# Side-chain swaps in a minibinder against a DUF98 protein

The target is a DUF98 domain-containing protein from a Planctomycetaceae bacterium.

Target sequence: MPNILSSLVGHFFSSLDQLGSFKAIEVTELPEAYQSLLAHDDHMTVTVEAWHNSLVDVRVLDEKYQGSMYTRKIVLKLQRDNHPVQFGIMRVDLKDLPEIVKLEIQSQALPLGRIMIRHHLMRTVELCQLWKINPSPELRLYLQYEKEGAIYGRTARILVADKPAVELLEIVTA

Starting binder: MTPEEFVEVAEENGAELDEEKKQEILEKAKNASPEQREQMDYAYDWFKIFGVNMGLLDYLLEQMD

Folding the sequences together gives this model.
Amino acid sequence: MPNILSSLVGHFFSSLDQLGSFKAIEVTELPEAYQSLLAHDDHMTVTVEAWHNSLVDVRVLDEKYQGSMYTRKIVLKLQRDNHPVQFGIMRVDLKDLPEIVKLEIQSQALPLGRIMIRHHLMRTVELCQLWKINPSPELRLYLQYEKEGAIYGRTARILVADKPAVELLEIVTA
Amino acid sequence: MTPEEFVEVAEENGAELDEEKKQEILEKAKNASPEQREQMDYAYDWFKIFGVNMGLLDYLLEQMD
């Protein structure tokens, strides 16, 4: 099987280089702020909201369907000031989700983590890999990242009833 | 959830609320618009699962002025 990073990125980009250069790293290689944001088994929506003291809104940049498989790339923006704080790619088999959850995802109105929390889904977040990223110009634009230096992300899965249901790439700025 | 339930969950999950803060929460939750109510319902679940974040609580109350 291709790795989760290459598979997710391939839905929207012809190569990983379009987002930047990615290096697999361990938690001890993360700066302290990014350890707090990424090195955990919680939903990123909640973590980002706690870190920035603001609820977030989702903006869907693109989406695709292949049968029941749904993939989208998004930005999460702080409600406080509309500043983007996370770029993400999600892949899910919609047939594995309760109908109300499916409809809410497709509405593009709410971040995935908020939907999962509001519907009290039995799920586990599994951290797969941490990434150090030298962002491309395109990724910098999505995140309005004007500082020099690397940013960081993770690949993760959400398991619903112990079945892998959602695959995620989540790239954040601190 | 009710305004009283929101205060109860916040205190059970780590909030340190003086009486003035409690009354602010009760009044704002009682008068919340449908959109504000939805955000409070989400925060209720958020705090119940992950514990209170006081910065997020203060943000929520600011949006309800």

All structures and binding effects here are computed predictions, untested by experiment.

## Step 1: Binder positions 42 and 56

Problem: Is there any binding benefit from swapping Y to R at position 42 and L to T at position 56?

Solution: None. The pair is a large predicted liability, with no reliable bound pose. The binder's original Y42 hydrogen-bonds to target E49 and packs against E49, L55, R114, I117 and R118, while its L56 rests on target S54 and L55. Either swap could spoil this packing. The starting design stays.

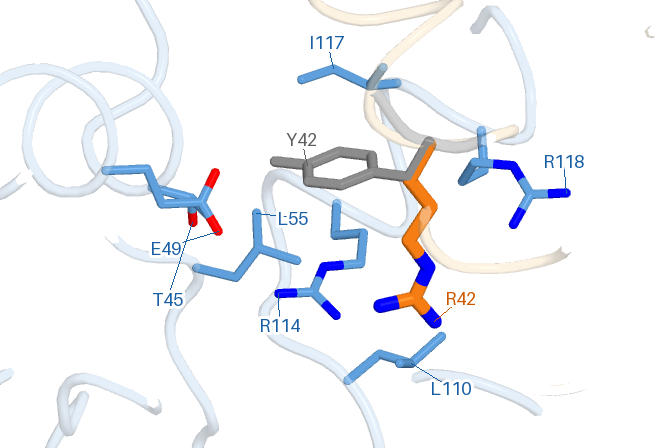
Y to R at position 42, overlaid on the earlier pose near target E49, R114 and R118, with the old side chain gray, the new one orange and target residues blue. Throughout, dashed lines are the polar contacts of just the one model drawn; the text follows the consensus of the predictions, so the two can differ.

## Step 2: Binder position 46

Problem: Does W to Y at position 46 help binding, hinder it, or neither?

Solution: It is a predicted hindrance, so W stays. W46 packs against target V46 and A50 and hydrogen-bonds to target E49. Tyrosine keeps the V46 contact and bonds to that residue's backbone, but loses the other partners. Tryptophan's larger ring system and NH group probably span this site better.

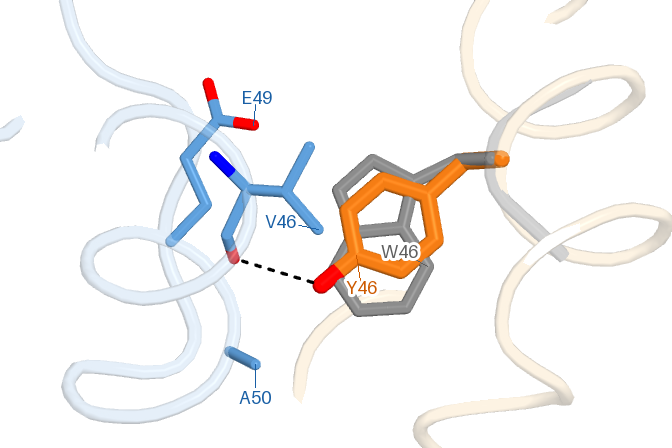
Y replacing W at position 46, beside target V46, E49 and A50.

## Step 3: Binder positions 46 and 55

Problem: Is the variant with W to F at position 46 and G to T at position 55 a stronger binder?

Solution: No, it is predicted to be much weaker, with no dependable pose, and is dropped. Phenylalanine cannot donate the hydrogen bond to target E49. Threonine adds bulk where the binder's G55 only grazes target N53, so either swap may contribute.

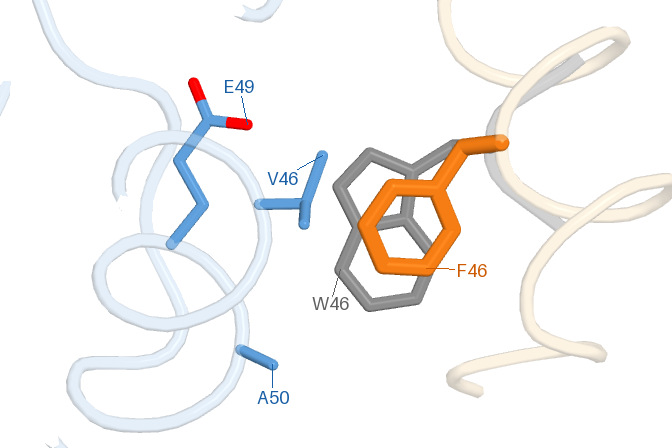
W to F at position 46, with target V46, E49 and A50.

## Step 4: Binder positions 45 and 50

Problem: Does binding gain from D to N at position 45 and F to W at position 50?

Solution: No. The predicted cost is large and the pose uncertain, so neither is kept. Asparagine lacks the charge behind the binder's D45 salt bridge to target R118. Tryptophan might also crowd the spot where F50 meets target V46 and I117.

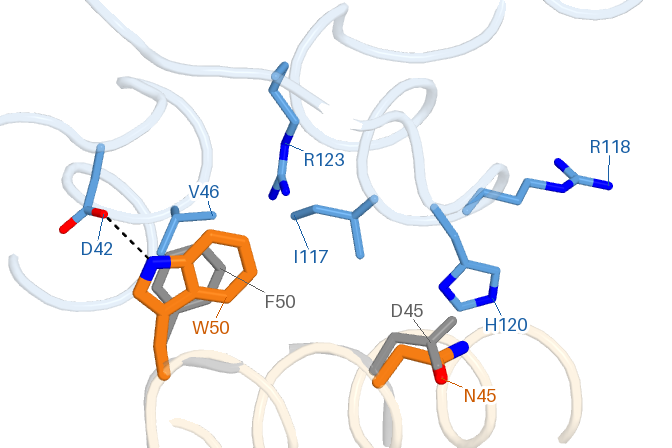
F to W at position 50 and D to N at position 45, near target V46, I117 and R118.

## Step 5: Binder positions 41 and 59

Problem: What is the verdict on D to F at position 41 with Y to S at position 59?

Solution: A predicted hindrance, and the starting design stands. The binder's Y59 lies against target S54, L55 and R80 and hydrogen-bonds to Q79. Serine trades all this for a bond to the target's N53 backbone. F41 finds no lasting partner where D41 brushed target R118, and the binder's Y42 and D45 lose that arginine too. Both sites could share the blame.

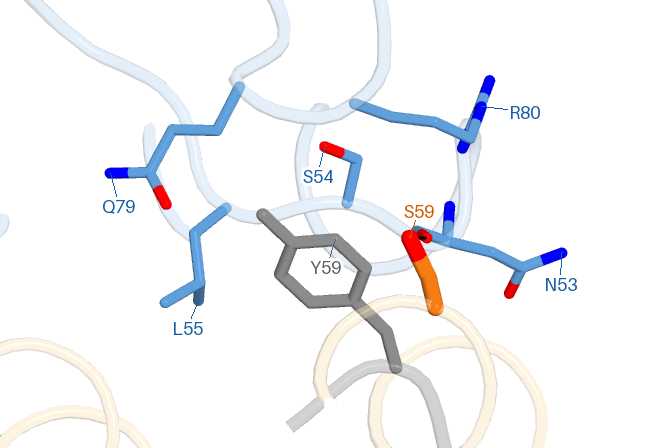
Y to S at position 59, among target N53, L55, Q79 and R80.

## Step 6: Binder positions 38, 39, 42 and 56

Problem: Is binding stronger with E to M at position 38, Q to H at 39, Y to V at 42 and L to I at 56?

Solution: No, it is predicted to be far weaker, and the set is discarded. No convincing pose emerges. The swaps remove the binder's central Y42 ring, an acid near target R118 and the glutamine bonded to target Q79, and they reshape a side chain touching target L55. Their effects cannot be separated.

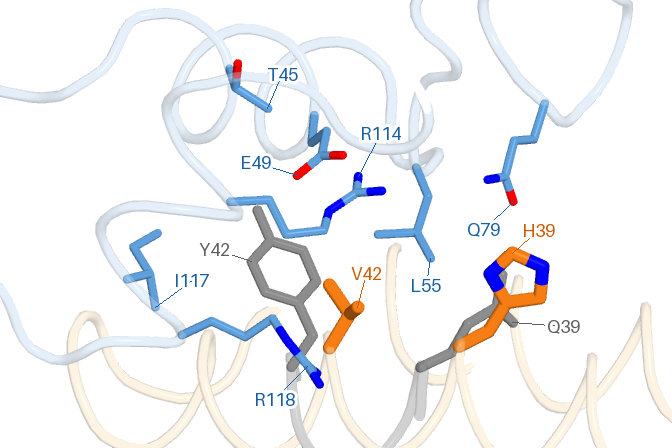
Y to V at position 42 and Q to H at position 39, near target E49, L55 and Q79.

## Step 7: Binder positions 42, 53, 56 and 62

Problem: Is there any benefit from Y to N at position 42, N to E at 53, L to V at 56 and E to D at 62?

Solution: None. This set is a major predicted liability, lacks a trustworthy pose and is dropped. Shrinking the binder's Y42 and L56 plausibly strips away packing. Its N53 also bonded to the target's A50 backbone, which glutamate's carboxylate may not manage, while its E62 only skimmed target R80.

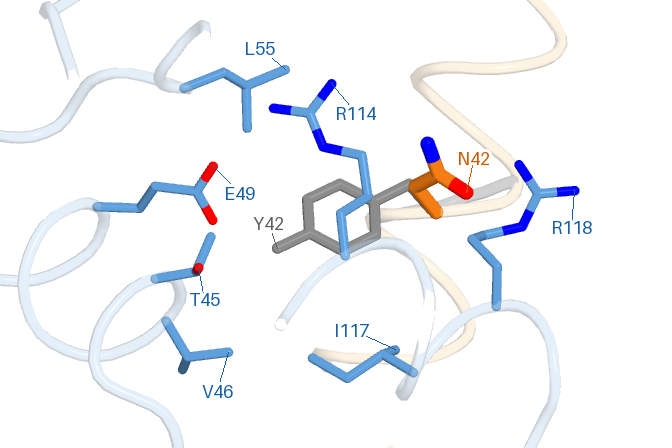
Y to N at position 42, overlaid on the earlier pose near target E49, L55 and I117.

## Step 8: Binder positions 39 and 50

Problem: Do Q to N at position 39 and F to Y at position 50 help, hinder, or neither?

Solution: They are a large predicted help, and both enter the best design so far. The shorter N39 still touches target L55 but hydrogen-bonds to R114 instead of Q79. Y50 keeps target V46 and exchanges I117 for D42. The binder's E38 and D41 gain salt bridges to target R114 and R118 respectively, and its Y59 picks up target N53. The interface may settle better as a whole, though neither swap can claim the credit alone.

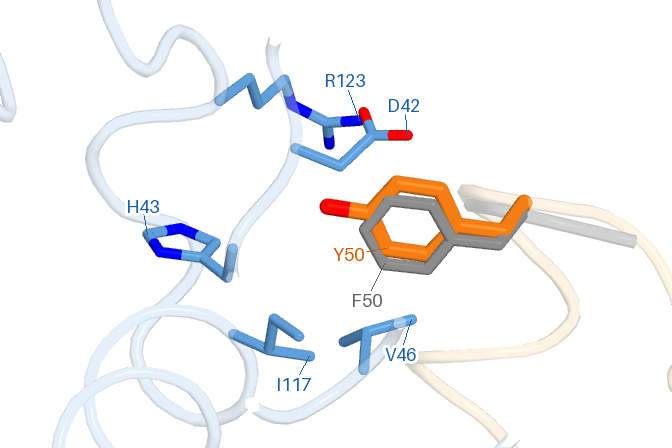
F to Y at position 50, near target D42, V46 and I117.

## Step 9: Binder position 59

Problem: Does Y to K at position 59 make a stronger binder?

Solution: No, a much weaker one in the prediction, so Y stays. Lysine still touches target N53 and R80 but gives up S54 and L55. The binder's N39 gains a bond to target Q79, yet its E38 loses target R114, and its D41 and Y42 lose R118. A flexible, positive chain beside an arginine is probably a poor substitute for a broad ring.

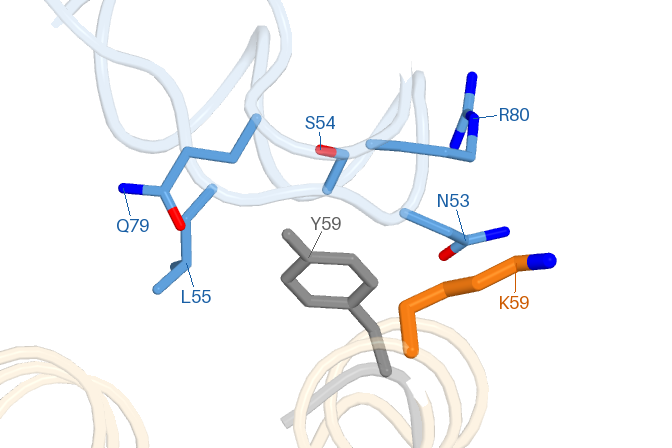
Y to K at position 59, beside target S54, L55 and R80.

## Step 10: Binder positions 38 and 45

Problem: Does binding benefit from E to R at position 38 and D to P at position 45?

Solution: No, the predicted penalty is large and both are rejected. The original acids pair with target arginines, E38 with R114 and R118, and D45 with R118. The new R38 has no stable contact, P45 rests on target I117, and neighboring binder residues lose their hold on the arginines. Charge repulsion and a proline-strained helix are both plausible causes.

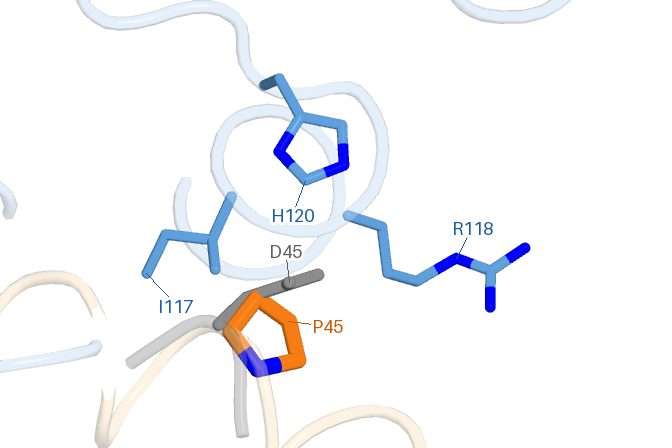
D to P at position 45, near target I117 and R118.

## Step 11: Binder position 45

Problem: Is D to S at position 45 a help, a hindrance, or neither?

Solution: A severe predicted hindrance, so D remains. Serine loses the salt bridge to target R118 and merely grazes I117. The binder's D41 and Y42 also let go of R118, and its E38 of R114. This lone swap suggests that negative charge here supports the wider fit against the arginines.

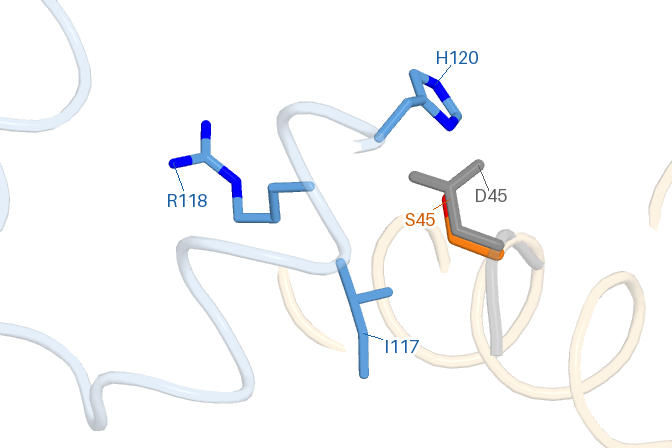
D to S at position 45, with target I117, R118 and H120.

## Step 12: Binder positions 56 and 59

Problem: Is the variant with L to R at position 56 and Y to H at position 59 a stronger binder?

Solution: No, it is modeled as far weaker, without a credible pose, and is set aside. Both original side chains cover target S54 and L55. A charged arginine and a smaller, polar ring probably suit that surface less well.

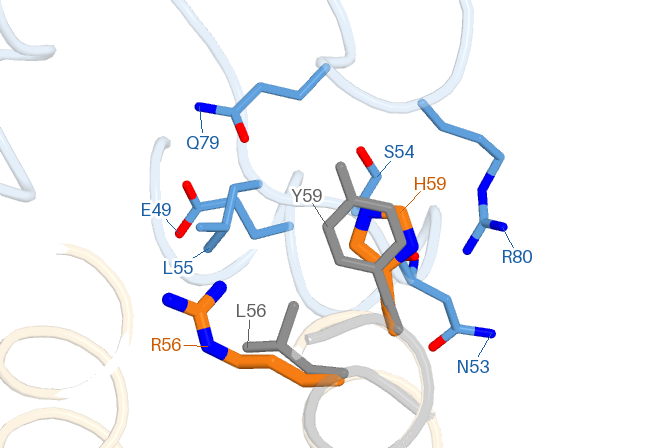
L to R at position 56 and Y to H at position 59, overlaid on the earlier pose near target S54, L55 and R80.

## Step 13: Binder position 38

Problem: Is there any binding benefit from E to D at position 38?

Solution: No predicted benefit and no harm, so E stays. The shorter acid still bridges target R114 and R118, suggesting that charge matters more than length. The binder's D41, Y42 and D45 lose their R118 contacts, so such losses need not signal a worse design.

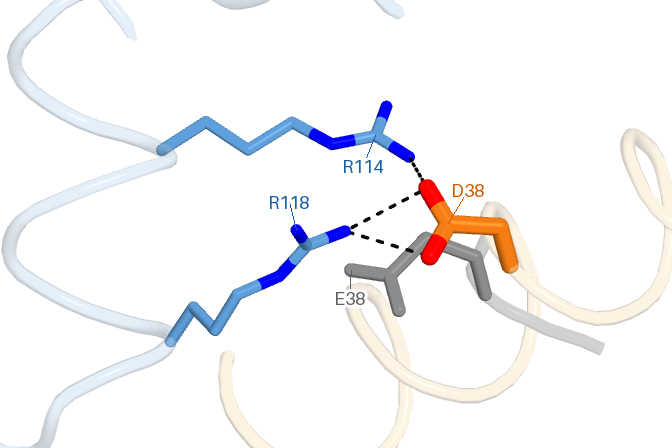
E to D at position 38, with target R114 and R118.

## Step 14: Binder positions 38, 50, 55 and 56

Problem: What is the verdict on E to F at position 38, Y to M at 50, G to L at 55 and L to M at 56?

Solution: A large predicted hindrance, with no settled pose, and none is kept. The binder loses the acid facing target R114 and R118 and the ring against target D42 and V46. It also adds bulk near target N53 and alters the packing on S54 and L55. Any of these could matter.

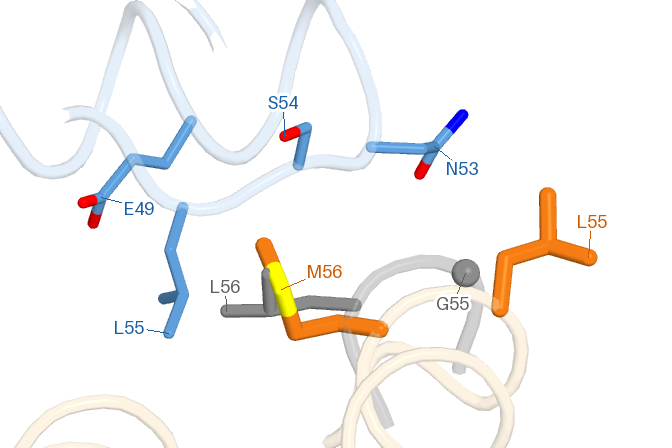
L to M at position 56 and G to L at position 55, near target N53, S54 and L55.

## Step 15: Binder position 42

Problem: Does Y to S at position 42 give a stronger binder?

Solution: No, a far weaker one is predicted, with no reliable pose, so Y stays. Serine has a hydroxyl but lacks tyrosine's reach toward target E49 and its broad face against L55, R114, I117 and R118. Together with steps 1, 6 and 7, this isolated swap points to Y42 as an anchor.

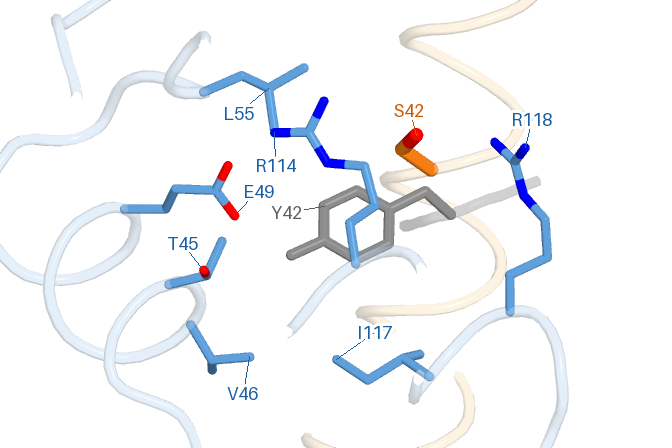
Y to S at position 42, among target E49, L55, R114 and I117.

## Step 16: Binder positions 49 and 60

Problem: Does binding gain from I to V at position 49 and L to M at position 60?

Solution: No, the pair is a predicted liability and is dropped. Valine preserves the contact with target R123, but methionine loses leucine's contact with target L55. The binder's Y59 also leaves L55, bonding to the target's R80 backbone. Poorer coverage of that hydrophobic residue may explain the result.

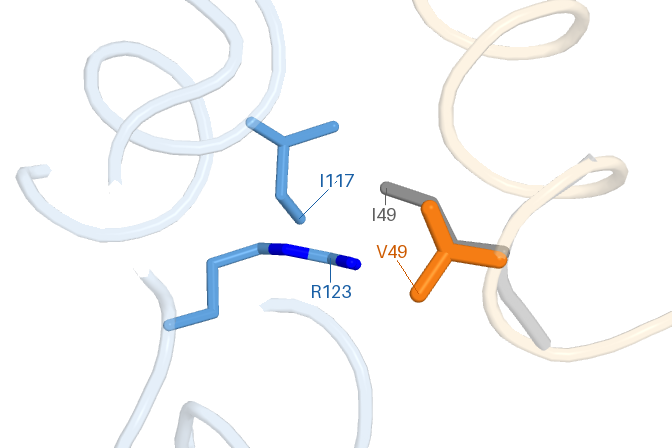
I to V at position 49, near target I117 and R123.

## Step 17: Binder position 35

Problem: Does E to Y at position 35 help, hinder, or neither?

Solution: It is a predicted help and joins the best design so far. Glutamate has no steady partner, whereas tyrosine hydrogen-bonds to target D57 and Q79. A neutral donor probably suits D57 better than another acid. The binder's E38 gains a backbone hydrogen bond with target R114, its N39 bonds to Q79, and its L56 reaches E49. These gains apparently outweigh lost contacts with target R118, D42 and N53.

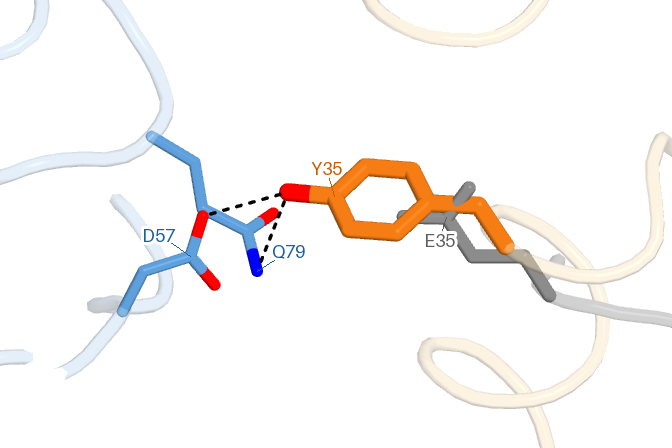
E to Y at position 35, with target D57 and Q79.

## Step 18: Binder positions 33, 38, 40 and 59

Problem: Is binding stronger with S to T at position 33, E to D at 38, M to L at 40 and Y to F at 59?

Solution: Yes, it is predicted to be stronger, and all are kept. F59 retains the packing on target S54, L55, Q79 and R80 without the hydrogen bond to Q79. D38 holds both target arginines, and positions 33 and 40 make no lasting target contact before or after. The binder's Y50 now touches and bonds to target D42, while its D45 loses the R118 salt bridge. The contacts do not reveal which swap helps.

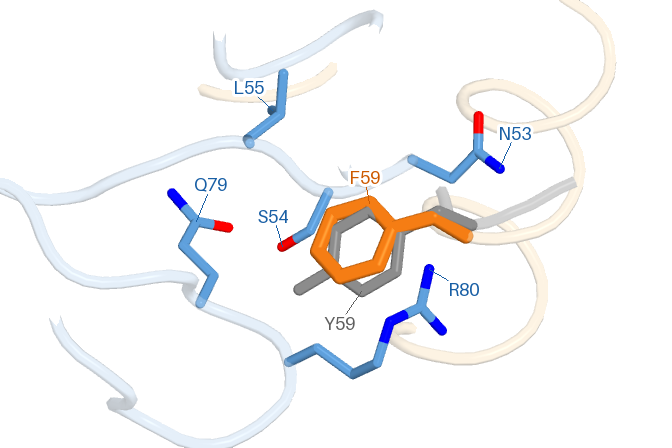
Y to F at position 59, against target S54, L55, Q79 and R80.

## The resulting design

The step 18 design is the best overall, with a confidently modeled interface and much better predicted binding than the start. It combines the swaps from steps 8, 17 and 18.

Final binder: MTPEEFVEVAEENGAELDEEKKQEILEKAKNATPYQRDNLDYAYDWFKIYGVNMGLLDFLLEQMD

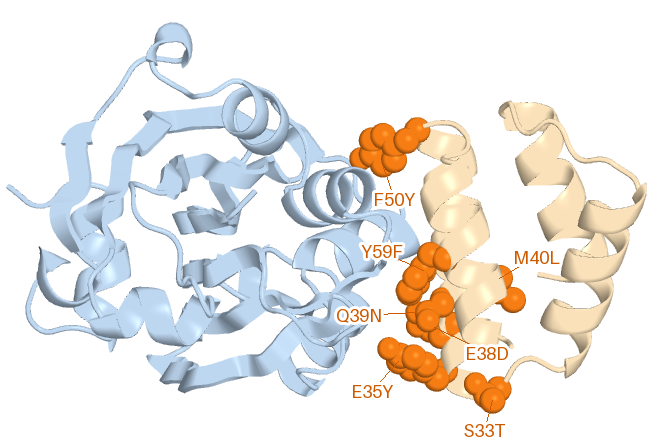
The final complex, with the target pale blue, the binder pale orange and side chains that differ from the start as orange spheres.

## What this target wants

The predictions favor aromatic side chains along the binder's third helix. Y42 packs between target L55, R114 and I117, and both it and W46 hydrogen-bond to target E49. Y35 bonds to target D57 and Q79. Y50, at target D42 and V46, is favored together with N39, which bonds to target Q79 and R114.

They also favor acids facing target R114 and R118: D or E at binder position 38, and D at 45, even though the latter's salt bridge comes and goes. On the fourth helix, F or Y at position 59 covers target S54, L55, Q79 and R80. Leucine at 56 looks worth keeping, although it is only ever changed alongside other residues.

The modeled results argue against shrinking the rings at binder positions 42 and 46, removing the charge at 45, or placing lysine at 59. Less directly, they discourage positive charges facing the target's arginines and proline within the contact helix.